# Reading an antibody interface on a Pseudomonas aldolase

A lysine in a surface loop is the landmark of this site on the putative 4-hydroxy-4-methyl-2-oxoglutarate aldolase of Pseudomonas fluorescens. The starting binder, an antibody Fv, meets its charge with light-chain aspartates and lays a heavy-chain tyrosine against it.

Target: MNHYLTPDLCDAYPELVQVLEPMFSNFGGRDSFGGEIVTIKCFEDNSLVKEQAELKGNGKVLVVDGGGSLRCALLGDMIAEKAAKNGWEGLVIYGCIRDVDVIAQTDLGVQALASHPKKTEKRGLGDLNVPVTFAGVTFHPGQYIYADNNGVIISPSPLKMPE

Starting binder: VH: QVQLVQSGAEVKKPGSSVKVSCKASGGTTSRVDAHWVRQAPGQGLEYLGYIYLSNGGANYNEKFKGRVTITADKSTSTAYMELSSLRSEDTAVYYCARDSDYFFYPGIHYWGQGTMVTVSS VL: DVVMTQSPLSLPVTLGQPASISCRSSQSLSQYPGNTELYWFQQRPGQSPRRLIYKASNRDSGVPDRFSGSGSGTDFTLKISRVEAEDVGVYYCMQDLFVLDTFGQGTKLEIK

Structure prediction before any mutation:
Amino acid sequence: MNHYLTPDLCDAYPELVQVLEPMFSNFGGRDSFGGEIVTIKCFEDNSLVKEQAELKGNGKVLVVDGGGSLRCALLGDMIAEKAAKNGWEGLVIYGCIRDVDVIAQTDLGVQALASHPKKTEKRGLGDLNVPVTFAGVTFHPGQYIYADNNGVIISPSPLKMPE
Amino acid sequence: QVQLVQSGAEVKKPGSSVKVSCKASGGTTSRVDAHWVRQAPGQGLEYLGYIYLSNGGANYNEKFKGRVTITADKSTSTAYMELSSLRSEDTAVYYCARDSDYFFYPGIHYWGQGTMVTVSS
Amino acid sequence: DVVMTQSPLSLPVTLGQPASISCRSSQSLSQYPGNTELYWFQQRPGQSPRRLIYKASNRDSGVPDRFSGSGSGTDFTLKISRVEAEDVGVYYCMQDLFVLDTFGQGTKLEIK
């Protein structure tokens, strides 16, 4: 199981790491996670989140720019369990989630702004694997993201934990 | 490097079951999934399914759903594939395979030596 | 289900000459530009498969530089610039984007 310590990565790679503004809470059963970034840009429509979770994750992290909406949840228990089963390391969601008690027991990294009990509609809208910008950084597919209880960082290349 | 060692060859009667083991050693595998692939004599590779050792989540090829069960013991780094209700067409070499590293060398990389399963009356 | 189709299925080649194997998928294997979940394996007679190429174009460590992979989306090619006797075997493409991996039928490379 990969175990990341974002302070140690910041100390070891100060010229590579960008730190997200501290606005996310850790909701998943995996409180330390990281992997290759793939992106979604969407607004109050989780069609693409569901679609990507149904693909094989291969150790990737799904970065969802939901526009920061606090009006509905982009992730629930069923999609989270599918993502875990399919080998996703985690999700970082600029938006809300629901079913937080179930997600807390799911072996998946989940960071999001907040919980919200209402689901989205699914209209098939959004963009896959485009650059997205939130929390003071721009995310590109193929970059790397690392998260723990201290925060979230990104890097243009994969990082090794210092010994 | 990661080494995969499978259990020995088996001869089985139709209607019985077989359970093949695959033990991994060496390398750095903090997150491990195990894949099962078979090859009938003179035929190509056929994917059976996979399991994550971390949580036991498994996905199976629909063709074999109901007859194949993939399990794992993460304390021994061993994966298992059980095929039930054996038929003569299940005669094949059964391979296990593992990913090496999602970040630096992604995808299926290491293969076991294969286990011949012969189903005959 | 993602169907992987290889061509040709049998490939007799003269030593020292180039060889080319095609693989087509029924769905795009590109997740984003520069990332394609397509893999090539070599199986020599009597041996387990061995990975040659990962993510369409990346050669594994220890694989001779005469092997190269190319393609994106749905069309992929494995090339051997100068075939050697040790290259005899069956070559498989495989997709790893969807939950259940699927293989091509295999291409048997023989020295004529």
């Amino acid at each position: 199981m990969n175990h990341y310590l974002t302070p140690d990565l910041c100390d070891a790679y100060p010229e590579l790491v960008q730190v997200l503004e501290p606005m996310f809470s850790n909701f998943g059963g995996r409180d330390s996670f990281g992997g290759e970034i793939v992106t979604i840009k969407c607004f109050e429509d989780n069609s693409l989140v569901k679609e990507q979770a149904e693909l094989k994750g291969n150790g990737k992290v799904l970065v969802v720019d939901g526009g920061g909406s606090l009006r509905c949840a982009l992730l629930g228990d069923m999609i989270a369990e599918k993502a875990a089963k399919n080998g996703w390391e985690g999700l970082v969601i600029y938006g809300c989630i629901r079913d937080v008690d179930v997600i807390a027991q799911t072996d998946l990294g989940v960071q999001a702004l907040a919980s919200h009990p209402k689901k989205t509609e699914k209209r098939g809208l959004g963009d896959l694997n485009v650059p997205v910008t939130f929390a003071g950084v721009t995310f590109h597919p193929g970059q790397y993201i690392y998260a723990d209880n201290n925060g979230v960082i990104i890097s243009p290349s994969p990082l090794k934990m210092p010994e | 490097q990661v080494q995969l060692v499978q259990s020995g060859a088996e001869v089985k009667k139709p209607g019985s079951s077989v359970k093949v083991s695959c033990k991994a050693s060496g390398g750095t595998t903090s997150r491990v999934d195990a894949h099962w692939v078979r090859q009938a004599p003179g035929q190509g590779l056929e994917y059976l399914g996979y399991i994550y050792l971390s949580n036991g989540g498994a996905n199976y090829n629909e063709k074999f759903k109901g007859r194949v069960t993939i399990t794992a013991d993460k304390s021994t780094s061993t994966a298992y594939m059980e095929l039930s209700s054996l038929r003569s067409e299940d005669t094949a070499v059964y391979y296990c395979a593992r990913d090496s590293d999602y970040f630096f060398y992604p995808g299926i990389h290491y293969w076991g030596q294969g286990t011949m399963v012969t189903v005959s009356s | 289900d993602v169907v992987m189709t290889q061509s040709p299925l049998s490939l007799p080649v003269t030593l020292g000459q180039p060889a080319s194997i095609s693989c087509r998928s029924s769905q795009s294997l590109s997740q984003y530009p520069g990332n394609t979940e397509l893999y090539w394996f070599q199986q020599r007679p009597g041996q387990s498969p061995r990975r040659l190429i990962y993510k369409a174009s990346n050669r594994d460590s220890g694989v001779p530089d005469r092997f190269s992979g190319s393609g994106s989306g749905t069309d992929f090619t494995l090339k051997i610039s100068r075939v050697e006797a040790e290259d005899v075997g069956v070559y498989y493409c495989m997709q790893d984007l969807f939950v259940l991996d699927t293989f091509g039928q295999g291409t048997k490379l023989e020295i004529k």

All structures here are predictions, and every change in binding is a computational model's estimate rather than a measurement. Binder residues carry H: or L: for the heavy or light chain, while target residues have no prefix. Numbering runs sequentially along each chain. Each variant is compared with its parent, the best design up to that point.

## The heavy-chain loops

Q: What happens when H:R31N in CDR-H1 is combined with H:F104Y in CDR-H3?

A: The pair is expected to enhance affinity, and this variant becomes the parent. H:Arg31 forms a salt bridge with Glu89 but also sits near the positive charge of Arg30. The neutral H:Asn31 gives up both interactions and rests against Met1. Nearby, H:Ser54 gains a hydrogen bond to Arg30 and H:Asn55 meets Asp107. H:Tyr104 touches Pro158 and Lys160 just as the phenylalanine does. Relief of charge repulsion is a plausible reason for the gain, although neither substitution is tested alone.

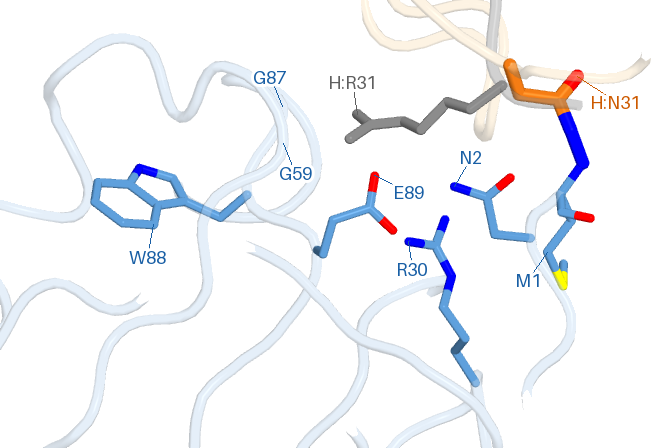
H:R31N, with the old side chain in gray, the new one in orange, and target residues including Met1, Arg30 and Glu89 in blue. Only one of the repeated predictions is pictured each time, with dashes for its possible hydrogen bonds; the discussion ignores those that don't recur across predictions.

Q: How does CDR-H2 respond to H:Y52D together with H:N55Y?

A: This variant comes out far behind in the prediction and is dropped. In the parent, H:Tyr52 lies against Gly87 and hydrogen-bonds to Glu89, while H:Asn55 bonds to the backbone of Ala84 and Asp107. The short H:Asp52 only grazes the surface, and H:Tyr55 leans on Ala84 and Lys85 without those bonds. Lys56 also loses its contacts with H:Asp33 and H:Tyr50. The pair probably spoils a close polar fit, and an aspartate is a poor replacement for a group that bonds to glutamate.

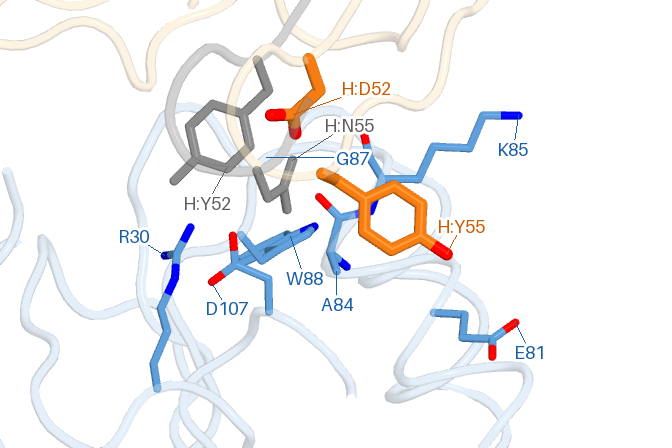
H:Y52D and H:N55Y near Arg30, Ala84, Lys85, Gly87 and Asp107.

## The third loops of both chains

Q: What is the effect of H:F103L with L:D96S?

A: Together they are predicted to be harmless but no improvement, so the parent stays. H:Phe103 contacts Gly35, Tyr144 and Pro158, whereas leucine finds Tyr4. L:Ser96 replaces the salt bridge to Lys56 with a hydrogen bond and keeps the backbone bond to Asn58. Each position seems able to find a substitute interaction, though a gain at one could mask a loss at the other.

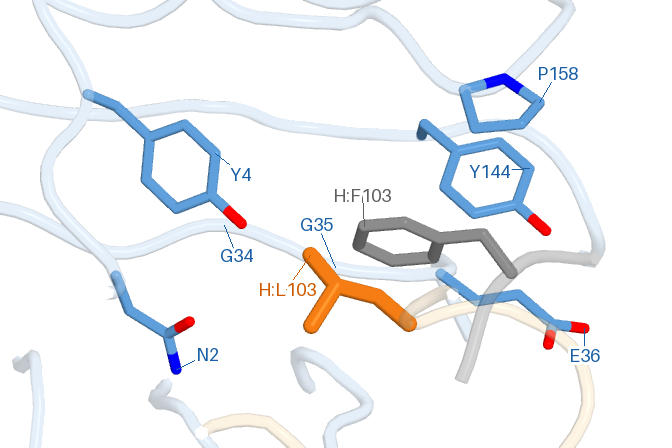
H:F103L among Tyr4, Gly35, Tyr144 and Pro158.

Q: What about L:F98D and L:V99Y, side by side in CDR-L3?

A: They are expected to hurt badly and are not kept. The parent's L:Phe98 and L:Val99 both cover Leu55, and the valine also reaches Asn86. The variant cannot be placed reliably on the target, so its contacts are unknown. A charge beside the hydrophobic leucine could be costly, as could a large ring in the space of a valine.

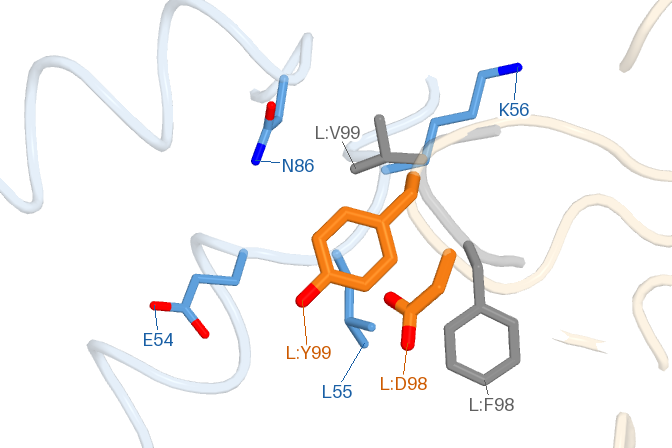
L:F98D and L:V99Y laid onto the parent's pose, beside Glu54, Leu55, Lys56 and Asn86.

Q: What does H:G107Q do in CDR-H3?

A: In this parent it is predicted to be very harmful, and the glycine stays. H:Gly107 has no steady contact with the target. Glutamine reaches Asn58, which also gains a hydrogen bond from L:Asp96, but H:Tyr102 loses Asn58 and Gly59, and the salt bridge from H:Asp33 to Lys56 disappears. The added side chain may crowd its neighbours, a cost that would depend on which residues surround it.

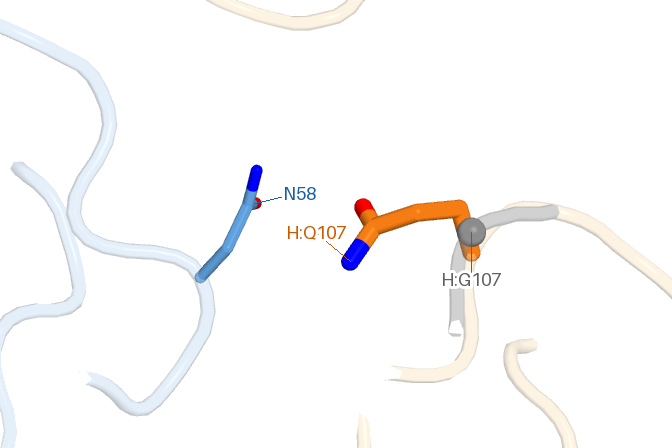
H:G107Q next to Asn58.

Q: Does adding a hydroxyl through H:F103Y matter?

A: The variant comes out level in the prediction and is not adopted. Tyrosine keeps the contacts with Tyr144 and Pro158 but not Gly35. Elsewhere, H:Asn59 loses its bond to Asn86 and H:Tyr104 leaves Lys160. Taken with the leucine variant, this suggests that the position accepts several bulky side chains.

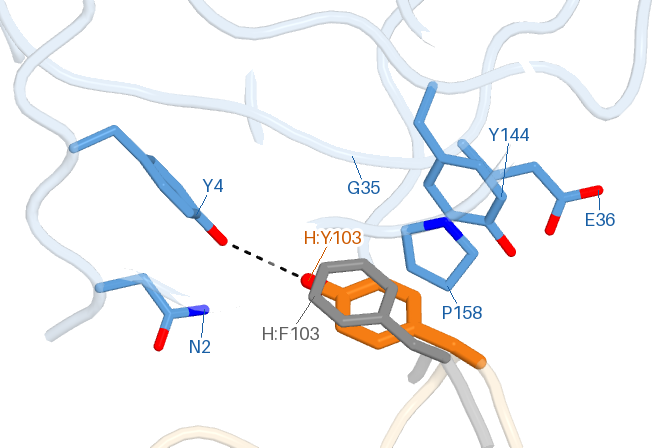
H:F103Y with Tyr4, Gly35, Tyr144 and Pro158.

Q: And H:Y105V, a little further along the loop?

A: This substitution is expected to help, and it is carried forward. Neither tyrosine nor valine touches the target steadily, so direct contacts do not explain the result. H:Tyr50 gains a hydrogen bond to the Asn86 backbone, H:Tyr52 meets Gly59, and the backbone of H:Ser54 bonds to Arg30. Meanwhile H:Phe103 lets go of Tyr144, and H:Tyr104 of Pro158. The smaller residue may let the heavy chain settle differently, to the benefit of CDR-H2.

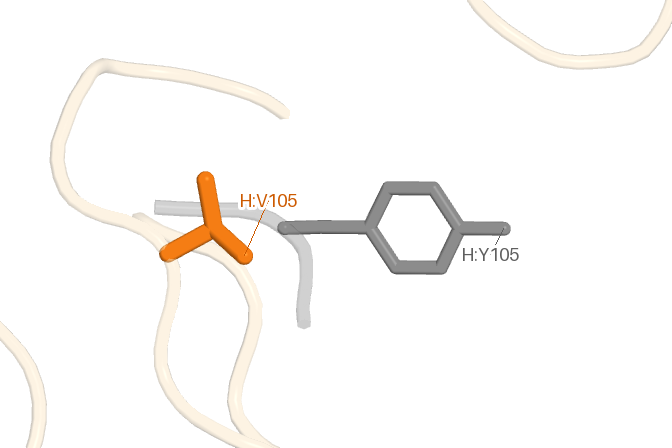
H:Y105V, with no target residue near enough to be drawn.

## Around the target's lysines

Q: How does H:G57A fare alongside L:Q31L?

A: The pair comes out ahead in the prediction, and both join the parent. H:Gly57 only brushes Ala84 and Lys85, whereas alanine sits against Lys85. L:Leu31 keeps the backbone hydrogen bond to Asn129 and adds contact with Lys60. Lysine has a long hydrocarbon stem beneath its charge, which could suit both nonpolar replacements. A few contacts go, including the bond from H:Tyr50 to Asn86, and the share of each substitution is unknown.

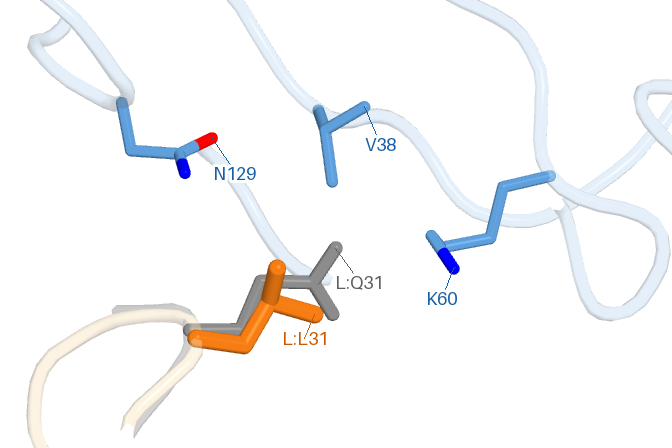
L:Q31L beside Val38, Lys60 and Asn129.

Q: What follows from H:D33W combined with H:Y52R?

A: They are expected to reduce affinity sharply, so the parent is unchanged. H:Trp33 trades the salt bridge with Lys56 for contact with Asn58, Gly59 and Gly87. H:Arg52 stays on Gly87, pairs with Glu89 and bonds to the backbone of Ala84 and Trp88, but it brings a positive charge close to Arg30. H:Ser54 loses its bonds to Arg30 and Glu89. Repulsion, the bulk of tryptophan or both may outweigh the attractive new contacts.

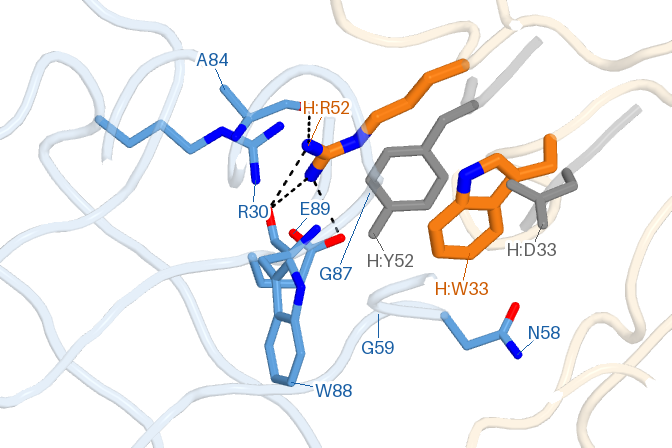
H:D33W and H:Y52R amid Arg30, Asn58, Gly59, Gly87 and Glu89.

Q: What if that aspartate alone changes, as H:D33S?

A: Serine is predicted to be helpful and is kept. The salt bridge to Lys56 goes, and H:Ser33 makes no lasting contact of its own. However, H:Asn31 now nestles against Gly59 and bonds to the backbone of Gly34 and Gly59, while H:Ser54 gives up a bond to Arg30. With light-chain aspartates already serving Lys56, a small neutral residue that lets CDR-H1 seat well may be worth more than another charge.

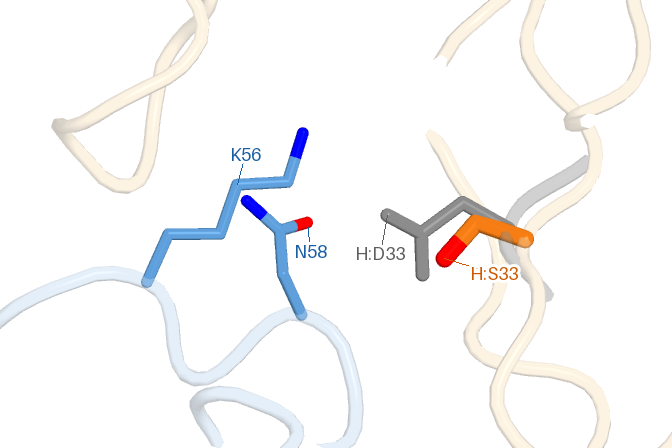
H:D33S near Lys56 and Asn58.

Q: How do H:Y50D and L:Y32F perform together?

A: The variant falls far behind in the prediction, and both tyrosines remain. H:Tyr50 lies against Lys56, which the shorter aspartate scarcely reaches despite its complementary charge. L:Phe32 still touches Asn129, Pro141 and Gly142, but it loses Val38 and has no hydroxyl to bond with Glu36. A new salt bridge from L:Lys55 to Glu36 apparently fails to compensate. Either substitution could carry most of the cost.

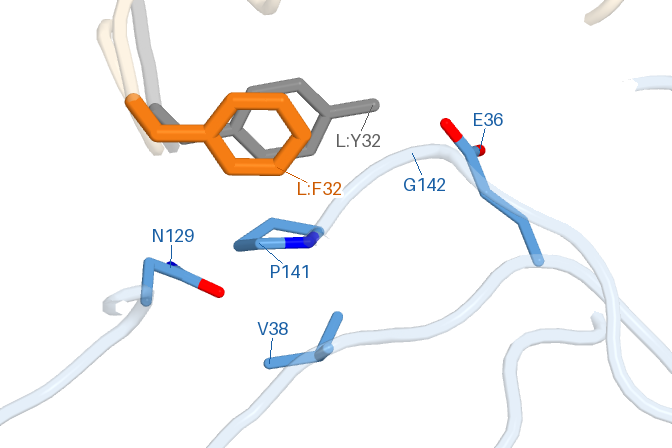
L:Y32F with Glu36, Val38, Asn129, Pro141 and Gly142.

## The helix end at Lys85 and the Leu55 loop

Q: What happens when H:G107Q returns, this time with H:A58T?

A: The pair is expected neither to help nor to hurt, and it is left out. H:Thr58 preserves the alanine's backbone hydrogen bond to Lys85, and H:Gln107 again reaches Asn58. L:Asn35 loses Glu36 and L:Val99 loses Lys56. The glutamine's earlier penalty therefore seems to depend on context. Intervening changes such as H:D33S or H:Y105V may accommodate it, or the threonine may offset it.

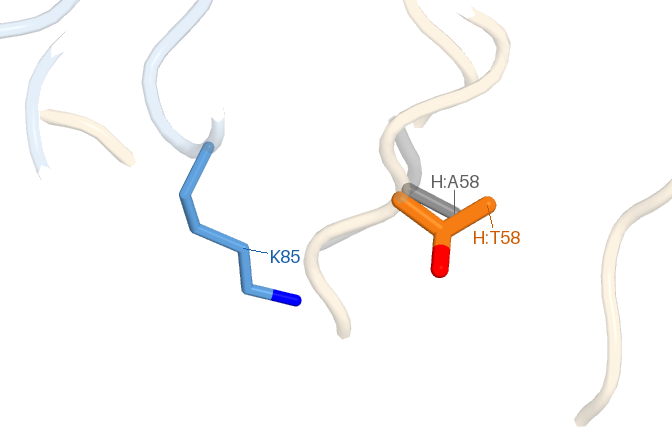
H:A58T beside Lys85.

Q: Where does H:N59H with L:L97T leave the design?

A: This combination is predicted to be strongly harmful and is discarded. H:His59 retains the asparagine's bond to the Lys85 backbone and adds packing there. L:Thr97, however, hardly meets Lys56, whereas L:Leu97 joins it through a backbone-to-backbone hydrogen bond. More distant contacts shift too, with H:Ser30 losing Asn2 and L:Leu31 losing Lys60. A side chain can influence how its backbone lies, so a distorted CDR-L3 is plausible, though the histidine cannot be cleared.

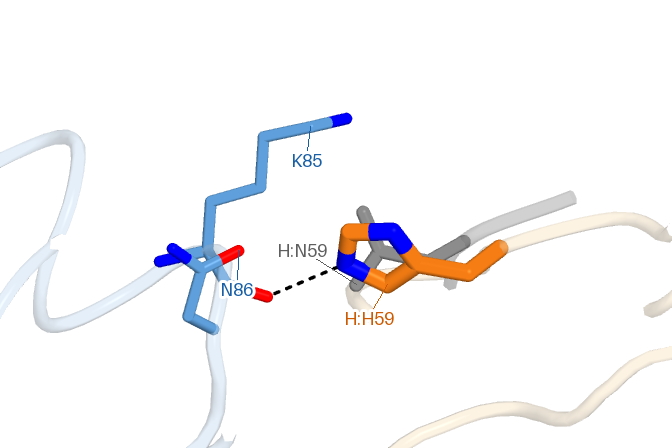
H:N59H next to Lys85 and Asn86.

Q: What does H:N55I do by itself?

A: It is expected to reduce affinity greatly, so asparagine stays. H:Asn55 hydrogen-bonds to the Ala84 backbone and rests against Asp107. With isoleucine, no dependable arrangement of the complex emerges for comparison. Its branched hydrocarbon side chain cannot form that bond, which the earlier variant with H:Tyr55 also lacks. The end of this target helix probably prefers a compact polar partner.

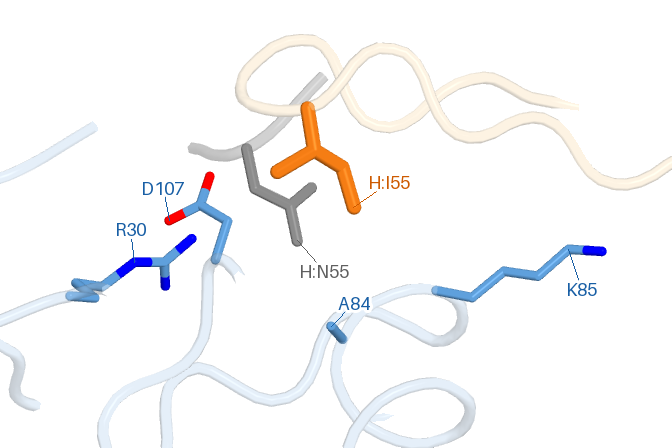
H:N55I with Arg30, Ala84, Lys85 and Asp107.

Q: How does H:A58T behave on its own?

A: It is predicted to be harmless, with no gain to carry forward. The bond to Lys85 survives, as suits an interaction made by the backbone. H:Phe103 regains Tyr144, while contacts slip at Glu89, Val38 and Glu36. This neutral result makes the changed parent a likelier reason than the threonine for the tolerance of H:Gln107.

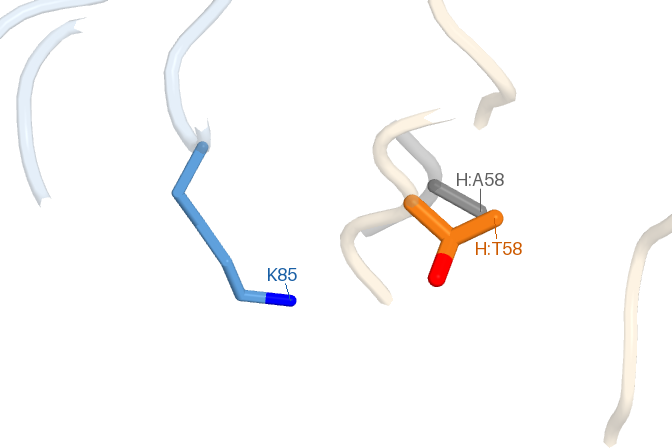
The single substitution H:A58T at Lys85.

Q: What does L:F98Y change in CDR-L3?

A: Expected affinity stays about the same, and the parent is retained. Tyrosine covers Leu55 as phenylalanine does, although L:Val99 loses touch with Lys56. The shared ring appears to do the work, and the hydroxyl finds no partner on the target.

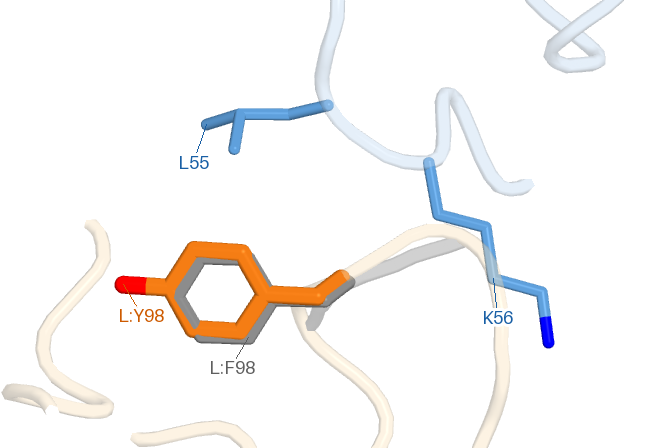
L:F98Y beside Leu55 and Lys56.

## The whole interface

The best design is the parent established by H:D33S. It carries H:R31N, H:D33S, H:G57A, H:F104Y, H:Y105V and L:Q31L. It comes out far ahead of the start in the prediction, with a confidently modelled interface.

Final binder: VH: QVQLVQSGAEVKKPGSSVKVSCKASGGTTSNVSAHWVRQAPGQGLEYLGYIYLSNGAANYNEKFKGRVTITADKSTSTAYMELSSLRSEDTAVYYCARDSDYFYVPGIHYWGQGTMVTVSS VL: DVVMTQSPLSLPVTLGQPASISCRSSQSLSLYPGNTELYWFQQRPGQSPRRLIYKASNRDSGVPDRFSGSGSGTDFTLKISRVEAEDVGVYYCMQDLFVLDTFGQGTKLEIK

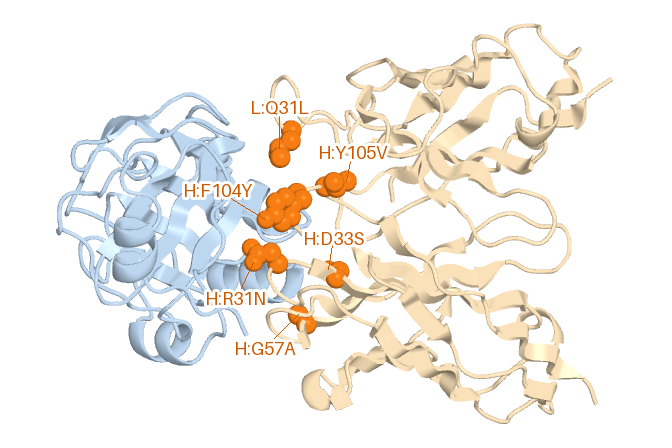
The final complex, with the target in pale blue, the binder in pale orange and the side chains that differ from the start as orange spheres.

The predictions favor a binder that surrounds Lys56 with the ring of H:Tyr50, the backbone of L:Leu97 and the charges of L:Asp96 and L:Asp101, although L:Ser96 is tolerated in one paired variant. Beside this, Leu55 suits an aromatic ring, either L:Phe98 or L:Tyr98. In CDR-L1, the favored arrangement has nonpolar L:Leu31 against Val38 and Lys60, with L:Tyr32 bonding to Glu36.

On the heavy chain, the predictions favor neutral hydrogen-bonding residues: H:Asn31 at Gly34 and Gly59, H:Tyr52 and H:Ser54 at Glu89, and especially H:Asn55 at Ala84. Small side chains do well as H:Ser33, H:Ala57 and H:Val105, while H:Ala58 and H:Phe103 allow some variation.

They disfavor a hydrophobic replacement for H:Asn55 and, depending on its neighbours, glutamine in place of H:Gly107. With the caution that the evidence comes from paired substitutions, they also argue against positive charge near Arg30, and against exchanging the rings of H:Tyr50, H:Tyr52 or L:Phe98 for aspartate.